# Designing a minibinder against an HD domain-containing protein from Rothia

The target is an HD domain-containing protein from the bacterium Rothia, and the binder is a 94-residue minibinder.

Target sequence: MGEFRLRRPTAGVKCWYQLPFRIGLAQRTGTVAGAVNSQESKPTEVLMSNSYYKEMVRLADSIADKAHEGQTDRNGWPYISHPRRVALGARKLVSEMAAATHPDSSLEELKTEAQIVALLHDTVEDTGVSLAYLARHFSARIVDAIDALTHRPGESRESYLSRVRVNDLARLVKLADIADNTDPHRLALLPEPTRSTLMIKYEHSLKLLHLND

Starting binder sequence: MSFTEKLPQLMQAIDTLRALMVVESSSSSSSEEKKVKKKLKNGNGLEDVRDELRDLIEELEEEAEEDDDPEADFLRRLGKDAEKAAEKLEKRRR

This is the structural model for those sequences.
């Protein structure tokens, strides 16, 4: 079972959106790209199209935007921008996976799922949004990934990241999340010791996500 | 213009605006923040960023509608967030 590991952003000049991400996600997932309609009965049994995927992403964006209203990151920027950047990064990772294995349009569903999970990945942890509410709108695959990305009270970082690592969709989104959090342009604006503490945390997280790789 | 070309332009504009916003914090003493404070006093950097964001948003709106392109739509939304932040910063200078 060969696995291709995602490389961490290098220190210095490049930002997360300039980094070549190489992942072995397709090799590790081995999972069916398509949805099973009976298992995911929330969507109707109509032909899935690009407009349907766009509507699902817009719904996720709307939920995240409202949930994070009034929240800011460490530099005072609107918090919602972080999930939106993570969504772009996660979609980029899927695209790189397609280019490395079998480029075809069947991966648009996976790209869409990655975007939705990324948009919503902090809503349960940081806002009043519940997994039950999300389950009314999104598939079990999406909700399970968001659940894996939600840190539980009293859970060690090791236990949390083990749950993330074994969920292929959650792992992909978490890698994009770390890439955004370690963007050199964002980190340069933070004072010490906050900057160094965050870098140590994320380097440790990357190590844990790559265990058995 | 492709996603590869537009994303770096948008992120550069966002990075510039984010640096300008840090000056509002006043409690920071990093050398990077001191450089931003000097640029903020002149005001040209903020107007340049707003103009660039507006142009990018208009291009992305066209692509998002014409090509049903979800990446263009996300870049547009990021640009709108940055544009709103720029407007808020400009009003605080008064």
């Amino acid at each position: 079972m060969g696995e291709f590991r995602l490389r961490r952003p290098t220190a210095g000049v490049k930002c997360w959106y300039q980094l070549p991400f190489r992942i072995g996600l397709a090799q590790r997932t081995g999972t069916v790209a398509g949805a099973v309609n009976s298992q995911e009965s929330k969507p109707t049994e109509v032909l899935m199209s690009n407009s349907y995927y766009k509507e699902m992403v817009r719904l996720a964006d709307s939920i995240a935007d409202k949930a994070h209203e009034g929240q800011t990151d460490r530099n005072g920027w609107p918090y919602i921008s972080h999930p939106r950047r993570v969504a772009l990064g996660a979609r980029k990772l899927v695209s790189e996976m397609a280019a490395a294995t079998h480029p075809d349009s069947s991966l648009e569903e996976l790209k869409t799922e990655a975007q939705i999970v990324a948009l919503l990945h902090d809503t349960v942890e940081d806002t009043g949004v519940s997994l039950a509410y999300l389950a009314r709108h999104f598939s079990a695959r999406i909700v399970d990934a968001i659940d894996a990305l939600t840190h539980r009270p009293g859970e060690s970082r090791e236990s949390y990241l083990s749950r993330v690592r074994v969920n292929d969709l959650a792992r992909l989104v978490k890698l994009a999340d770390i890439a955004d959090n370690t963007d050199p342009h964002r980190l340069a604006l933070l004072p010490e010791p906050t900057r160094s503490t965050l870098m140590i945390k994320y380097e440790h997280s990357l190590k844990l996500l790559h265990l058995n790789d | 213009m492709s996603f590869t070309e537009k994303l770096p332009q948008l992120m550069q504009a966002i990075d510039t605006l984010r640096a300008l916003m840090v000056v509002e914090s006043s409690s920071s003493s990093s050398s990077e923040e001191k450089k931003v404070k000097k640029k903020l006093k002149n005001g040209n950097g903020l107007e340049d960023v707003r103009d660039e964001l507006r142009d990018l948003i208009e291009e992305l709106e066209e692509e998002a509608e014409e090509d049903d392109d979800p990446e263009a739509d996300f870049l547009r939304r990021l640009g709108k967030d940055a544009e709103k932040a720029a407007e808020k910063l400009e009003k605080r200078r008064r």

Every structure, gain, loss and neutral result described here was computed, not measured in a laboratory.

## Glu71Lys

When Glu71Lys was introduced into the starting design, the first reference, binding to the target was predicted to decline. Position 71 is in the binder's helix 4, and the mutation swaps a negative side chain for a positive one. Neither the reference nor the variant could be placed on the target with any confidence, so no contacts are available to explain the drop. The starting design remained the reference.

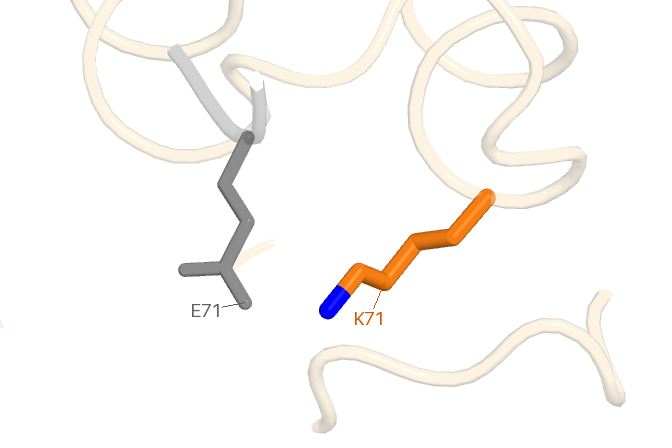
Glu71Lys, with the old side chain in gray and the new one in orange; no target residue (blue) is close enough to be drawn. In every panel, a dashed line is a polar contact in that particular model; some don't hold up in repeat predictions, and the text doesn't count them.

## Met21Gln

Introducing Met21Gln into the binder greatly increased its predicted affinity for the target. Residue 21 is in helix 1. The reference still had no reliable placement, so the contacts of Met21 are unknown. The variant did have one: the Gln21 side chain hydrogen-bonded to the backbone of the target's Asn75 and also to the target's Trp77. A likely reason is that glutamine can form hydrogen bonds that methionine's oily side chain cannot. Met21Gln was carried forward into the new reference.

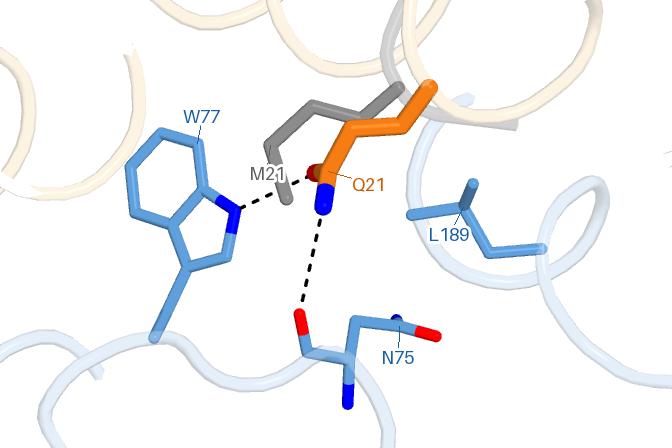
Met21Gln beside the target's Asn75, Trp77 and Leu189.

## Arg18Val

Arg18Val, applied to this binder, yielded a much looser predicted binder of the target. In the reference, Arg18 in helix 1 lay against the target's Trp77, His185, Arg186 and Leu189, although it was also near two like charges, the target's Arg85 and Arg186. With valine, the model no longer settled on a dependable placement. Valine relieves the charge repulsion, but it is probably too short to replace arginine's broad set of contacts. The reference kept Arg18.

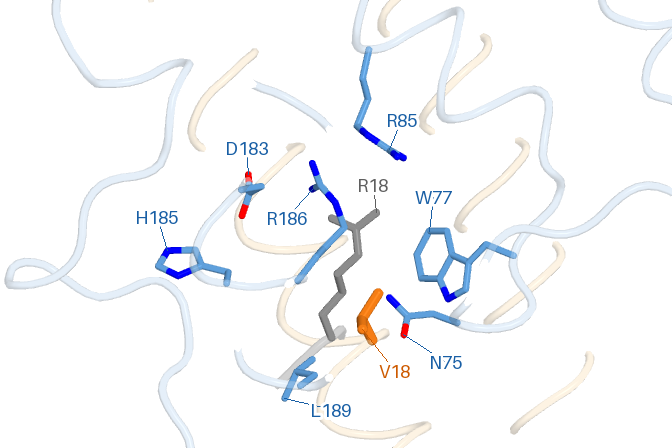
Arg18Val near the target's Trp77, Arg85, Asp183, His185, Arg186 and Leu189.

## Leu78Tyr

When Leu78Tyr was introduced into the reference, binding to the target was predicted to decline sharply. Leu78, in helix 4, rested against the target's Ser81 and Arg85. The tyrosine variant had no trustworthy placement, so its new contacts cannot be read. Tyrosine is much larger than leucine and carries a polar hydroxyl, and the likeliest problem is that this spot has little room for it. Leu78 stayed.

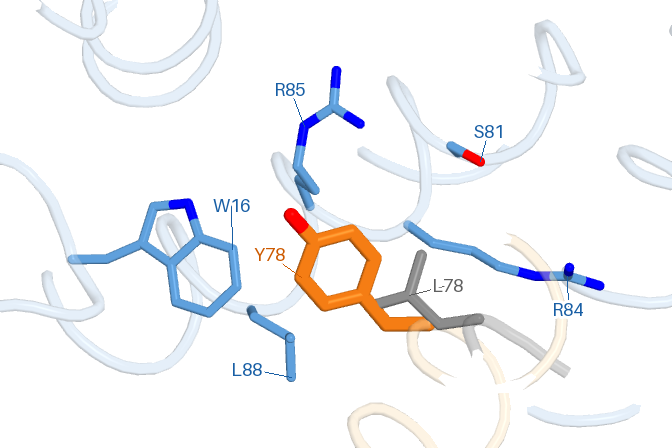
Leu78Tyr near the target's Trp16, Ser81, Arg84, Arg85 and Leu88.

## Asp81Met

Introducing Asp81Met into the binder greatly decreased its predicted affinity for the target. Asp81 is one turn of helix 4 beyond Leu78, and in the reference it formed a salt bridge with the target's Arg84. Methionine has no charge and cannot form that bridge, which probably explains much of the loss. The variant's placement was too uncertain to show what methionine did instead. Asp81 was retained.

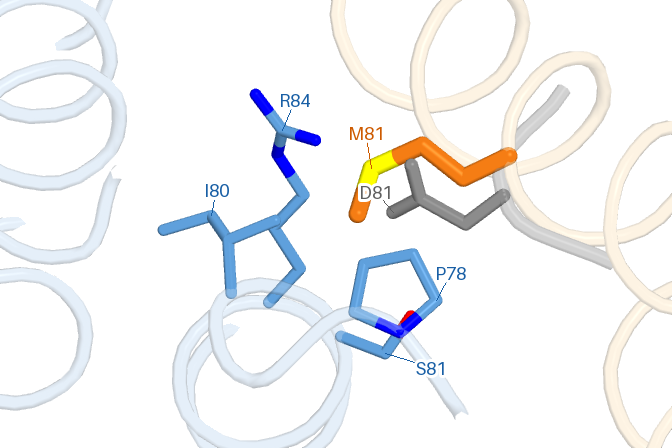
Asp81Met near the target's Pro78, Ile80, Ser81 and Arg84.

## Asp15Thr

Asp15Thr, applied to this binder, yielded a looser predicted binder of the target. In helix 1, Asp15 hydrogen-bonded to the target's Tyr17 and His185 and touched His185, while sitting near a like charge on the target's Asp183. Thr15 kept only the touch with His185. The whole binder also shifted, and contacts from the binder's Leu7 to the target's Tyr17 and from its Arg18 to the target's Arg186 disappeared. Losing the hydrogen bonds probably outweighed relief from the nearby negative charge. The reference was unchanged.

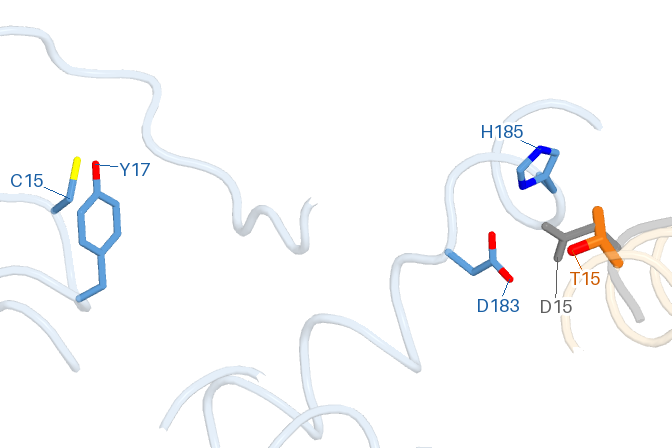
Asp15Thr near the target's Cys15, Tyr17, Asp183 and His185.

## Phe3Leu

When Phe3Leu was introduced into the reference, binding to the target was predicted to decline. Phe3, near the start of helix 1, lay against the target's Leu88 and the carbon chain of its Lys92. Leu3 made no lasting contact with the target, and the binder's Glu71 also lost its contact with the target's Arg91. Leucine is still hydrophobic, so the smaller reach of its side chain is the more likely cause. Phe3 was kept.

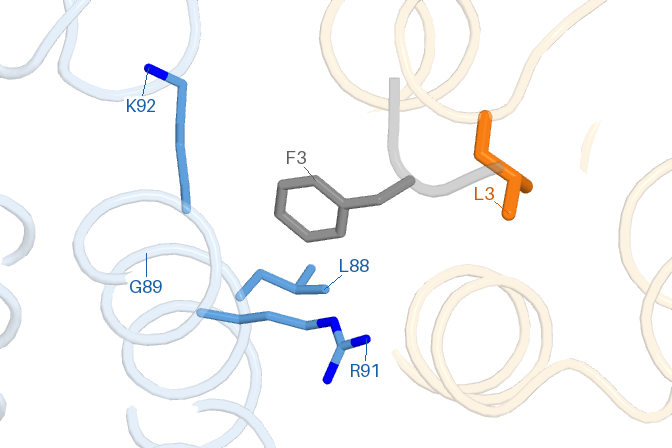
Phe3Leu near the target's Leu88, Gly89, Arg91 and Lys92.

## Glu32Met

Introducing Glu32Met into the binder greatly decreased its predicted affinity for the target. Glu32 is in helix 2 and made no lasting contact with the target in the reference. The methionine variant nevertheless lost its dependable placement altogether. Since Glu32 had no contact to lose, the interface does not explain the size of this effect. Glu32 stayed in the reference.

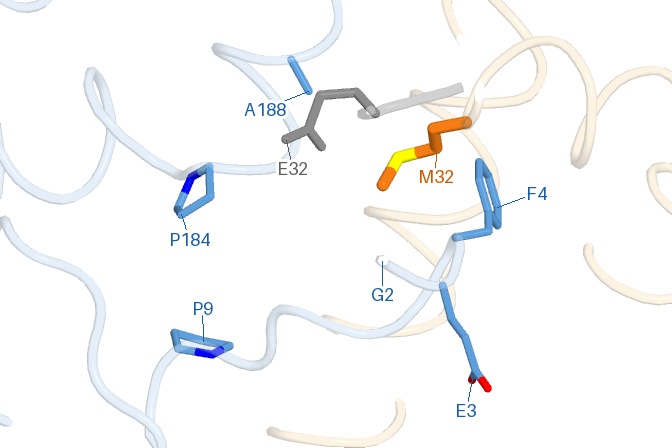
Glu32Met near the target's Gly2, Glu3, Phe4, Pro9, Pro184 and Ala188.

## Pro70Val

Pro70Val, applied to this binder, yielded a tighter predicted binder of the target. Position 70 is in helix 4, where both the old proline and the new valine rested against the target's Lys54. Elsewhere, the binder's Met11 lost its contact with the target's Arg85, Asp15 its hydrogen bond to Tyr17, and Arg18 its contact with Leu189. With one contact unchanged and three gone, the listed interactions do not account for the gain. Pro70Val joined Met21Gln in the new reference.

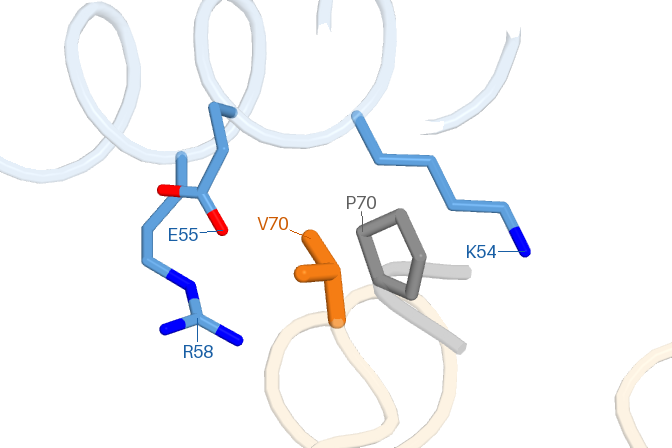
Pro70Val near the target's Lys54, Glu55 and Arg58.

## Arg77Ala

When Arg77Ala was introduced into the reference, binding to the target was predicted to decline. Arg77, in helix 4, formed a salt bridge with the target's Asp61 and also lay against the target's Arg84, a like charge. Ala77 touched only Arg84. The binder's Asp15, Arg18 and Phe74 each gained a contact, while Asp81 lost its contact with the target's Pro78. The missing salt bridge to Asp61 is the most likely cost, and the gains did not make up for it. Arg77 was retained.

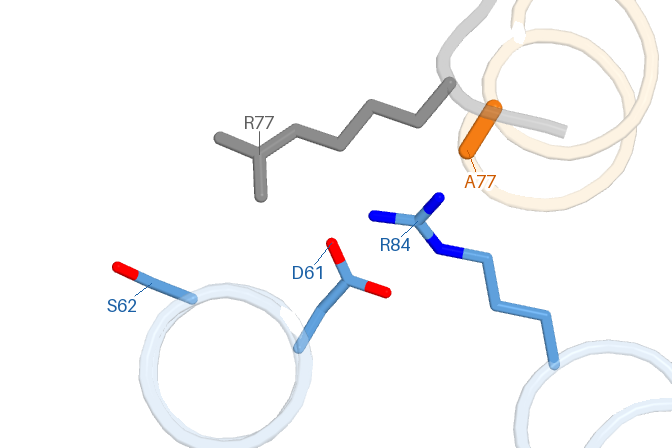
Arg77Ala near the target's Asp61, Ser62 and Arg84.

## Leu78Thr

Introducing Leu78Thr into the binder decreased its predicted affinity for the target. Leu78 still lay against the target's Ser81 and Arg85, whereas Thr78 only grazed the target's Arg84 and Leu88. This happened even though the binder's Arg18 gained a salt bridge with the target's Asp183, and its Val70 and Phe74 gained contacts with Val57 and Ala87. Threonine is smaller and more polar than leucine, so it probably fills this spot less well. Leu78 stayed.

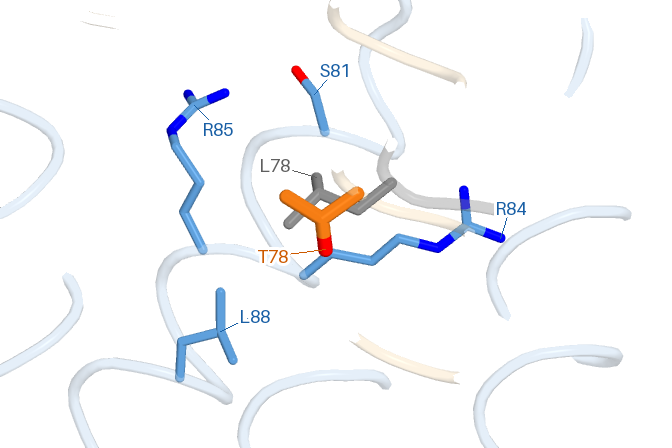
Leu78Thr near the target's Ser81, Arg84, Arg85 and Leu88.

## Glu71Phe

Glu71Phe, applied to this binder, yielded a much looser predicted binder of the target. In the reference, Glu71 formed a salt bridge with the target's Arg91. Phe71 instead lay against the target's Leu88 and Arg91. The binder shifted: Arg18 gained a salt bridge with the target's Asp180, but Phe74 lost Leu119 and Lys84 lost Pro78. The likely difficulty is that phenylalanine is bulky and its side chain offers no polar group here. Glu71 was kept.

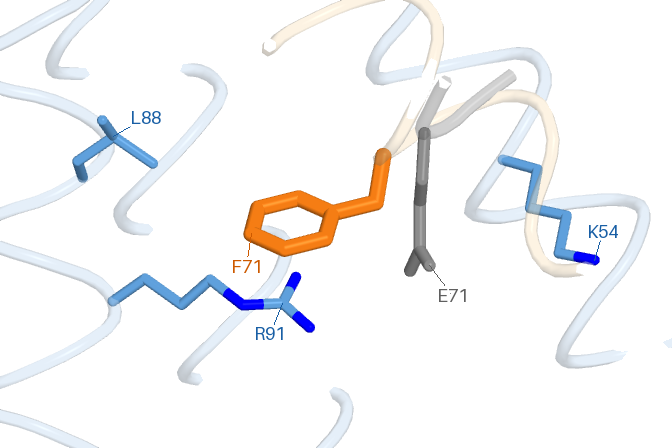
Glu71Phe near the target's Lys54, Leu88 and Arg91.

## Arg77His

When Arg77His was introduced into the reference, binding to the target was predicted to decline. His77 kept the contact with the target's Arg84 but lost the salt bridge that Arg77 made with the target's Asp61. The binder shifted, with new contacts from Leu7, Met11 and Asp15 and lost ones from Asp81 and Lys84. Histidine is shorter than arginine and often uncharged, so it is probably a poor stand-in for that salt bridge. Arg77 remained.

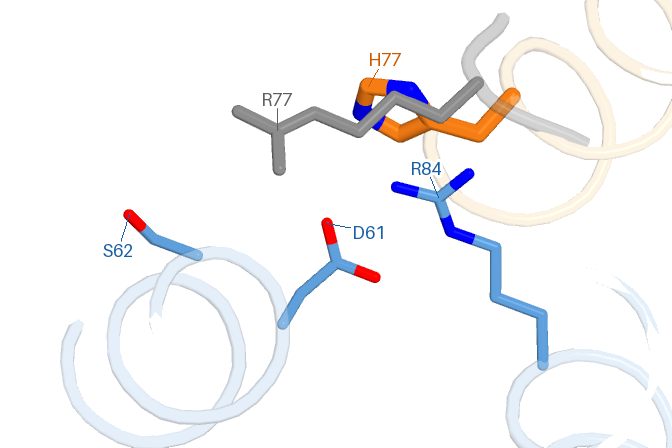
Arg77His near the target's Asp61, Ser62 and Arg84.

## Asp81Gln

Introducing Asp81Gln into the binder greatly decreased its predicted affinity for the target. Asp81 touched the target's Pro78 and Ser81 and formed a salt bridge with its Arg84. Gln81 kept only a hydrogen bond to Arg84. The binder also shifted, and its Gln21 lost both hydrogen bonds, to Asn75 and Trp77. The lost negative charge probably matters, though the shift makes its share hard to judge. Asp81 stayed in the reference.

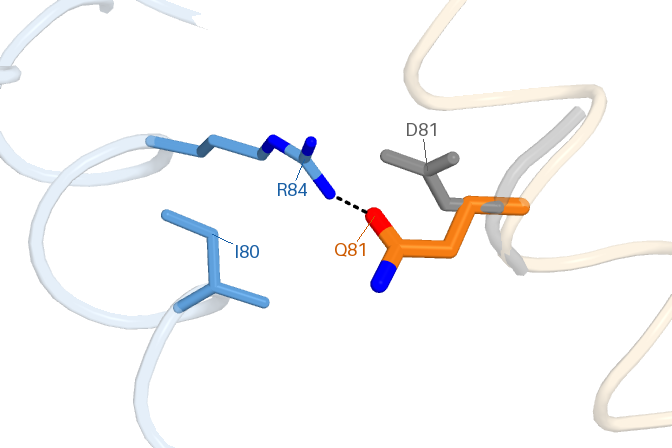
Asp81Gln near the target's Ile80 and Arg84.

## Glu71Gln

Glu71Gln, applied to this binder, yielded a tighter predicted binder of the target. The salt bridge from Glu71 to the target's Arg91 was replaced by a hydrogen bond from Gln71 to the target's Gln115. Meanwhile, the binder's Arg18 gained salt bridges with the target's Asp180 and Asp183 and moved away from the like charge of Arg186. Those changes at Arg18 may contribute as much as the new hydrogen bond. Glu71Gln joined Met21Gln and Pro70Val in the new reference.

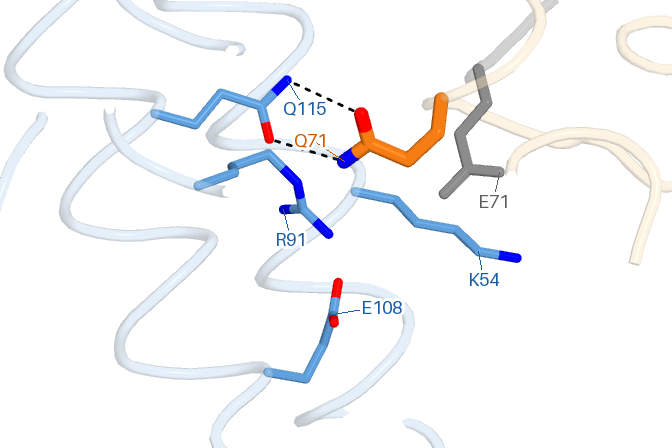
Glu71Gln near the target's Lys54, Arg91, Glu108 and Gln115.

## Leu78Tyr, on the updated reference

When Leu78Tyr was introduced into the updated reference, binding to the target was again predicted to decline sharply. Leu78 now lay against the target's Ser81, Arg84 and Arg85, and the tyrosine variant once more had no dependable placement. Excess size remains the plainest explanation, though without a reliable model it is only an inference. Leu78 was retained.

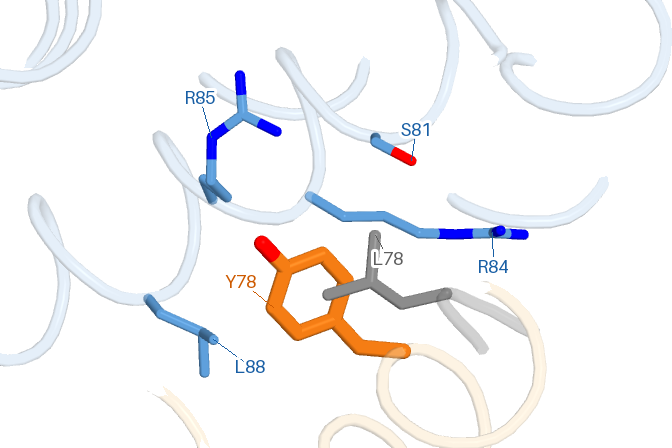
Leu78Tyr on the updated reference, near the target's Ser81, Arg84, Arg85 and Leu88.

## Leu17Ser

Introducing Leu17Ser into the binder greatly decreased its predicted affinity for the target. Leu17, in helix 1, lay against the target's Trp77, while Ser17 made no lasting contact. The binder shifted: Met11 picked up Trp77 and Arg85 but lost Tyr17, and Leu7 lost Leu88. Serine is small and polar, so it probably cannot replace leucine's hydrophobic contact with the tryptophan. Leu17 was kept.

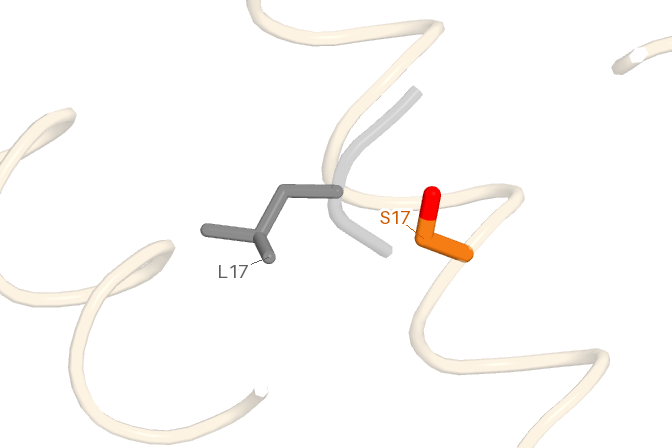
Leu17Ser, old and new side chains; no target residue is close enough to be drawn.

## The final design

The best design overall was the reference carrying Met21Gln, Pro70Val and Glu71Gln, predicted to bind far better than the starting design.

Final binder sequence: MSFTEKLPQLMQAIDTLRALQVVESSSSSSSEEKKVKKKLKNGNGLEDVRDELRDLIEELEEEAEEDDDVQADFLRRLGKDAEKAAEKLEKRRR

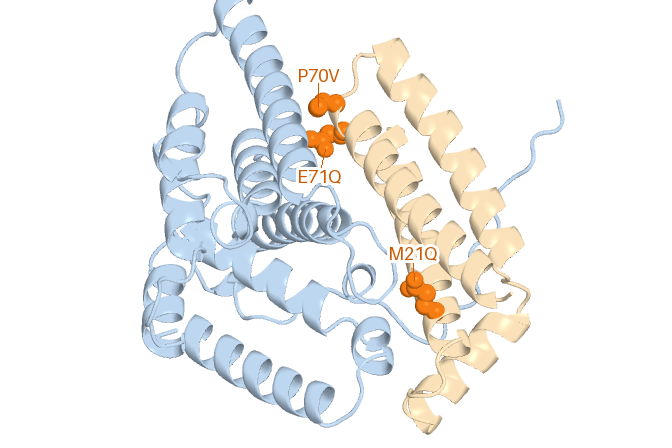
The whole final complex, with the target in pale blue, the binder in pale orange and the side chains that differ from the start as orange spheres.

## What this target wants from a binder

The predictions favor two binder helices working together. In helix 1, position 17 calls for a hydrophobic side chain against the target's Trp77, and position 21 for a polar one that can hydrogen-bond to Asn75 and Trp77. Position 18 favors a long, positive arginine, which in the final model reaches the target's Asp180 and Asp183. Aspartate did better than threonine at position 15, and phenylalanine better than leucine at position 3.

In helix 4, position 77 favors arginine, facing the target's Asp61, and position 81 favors aspartate, facing Arg84. Position 78 favors leucine: threonine appeared too small and polar, tyrosine too large. At position 71, glutamine was predicted best, glutamate next, and phenylalanine much worse; lysine was tried only on the starting design, where it also did worse than glutamate.

What to avoid, then, is removing the charges at 18, 77 and 81, putting bulky rings at 71 or 78, and trading leucine for a small polar residue at 17 or 78. Two preferences come without a clear reason from the contacts: valine over proline at position 70, and glutamate over methionine at position 32.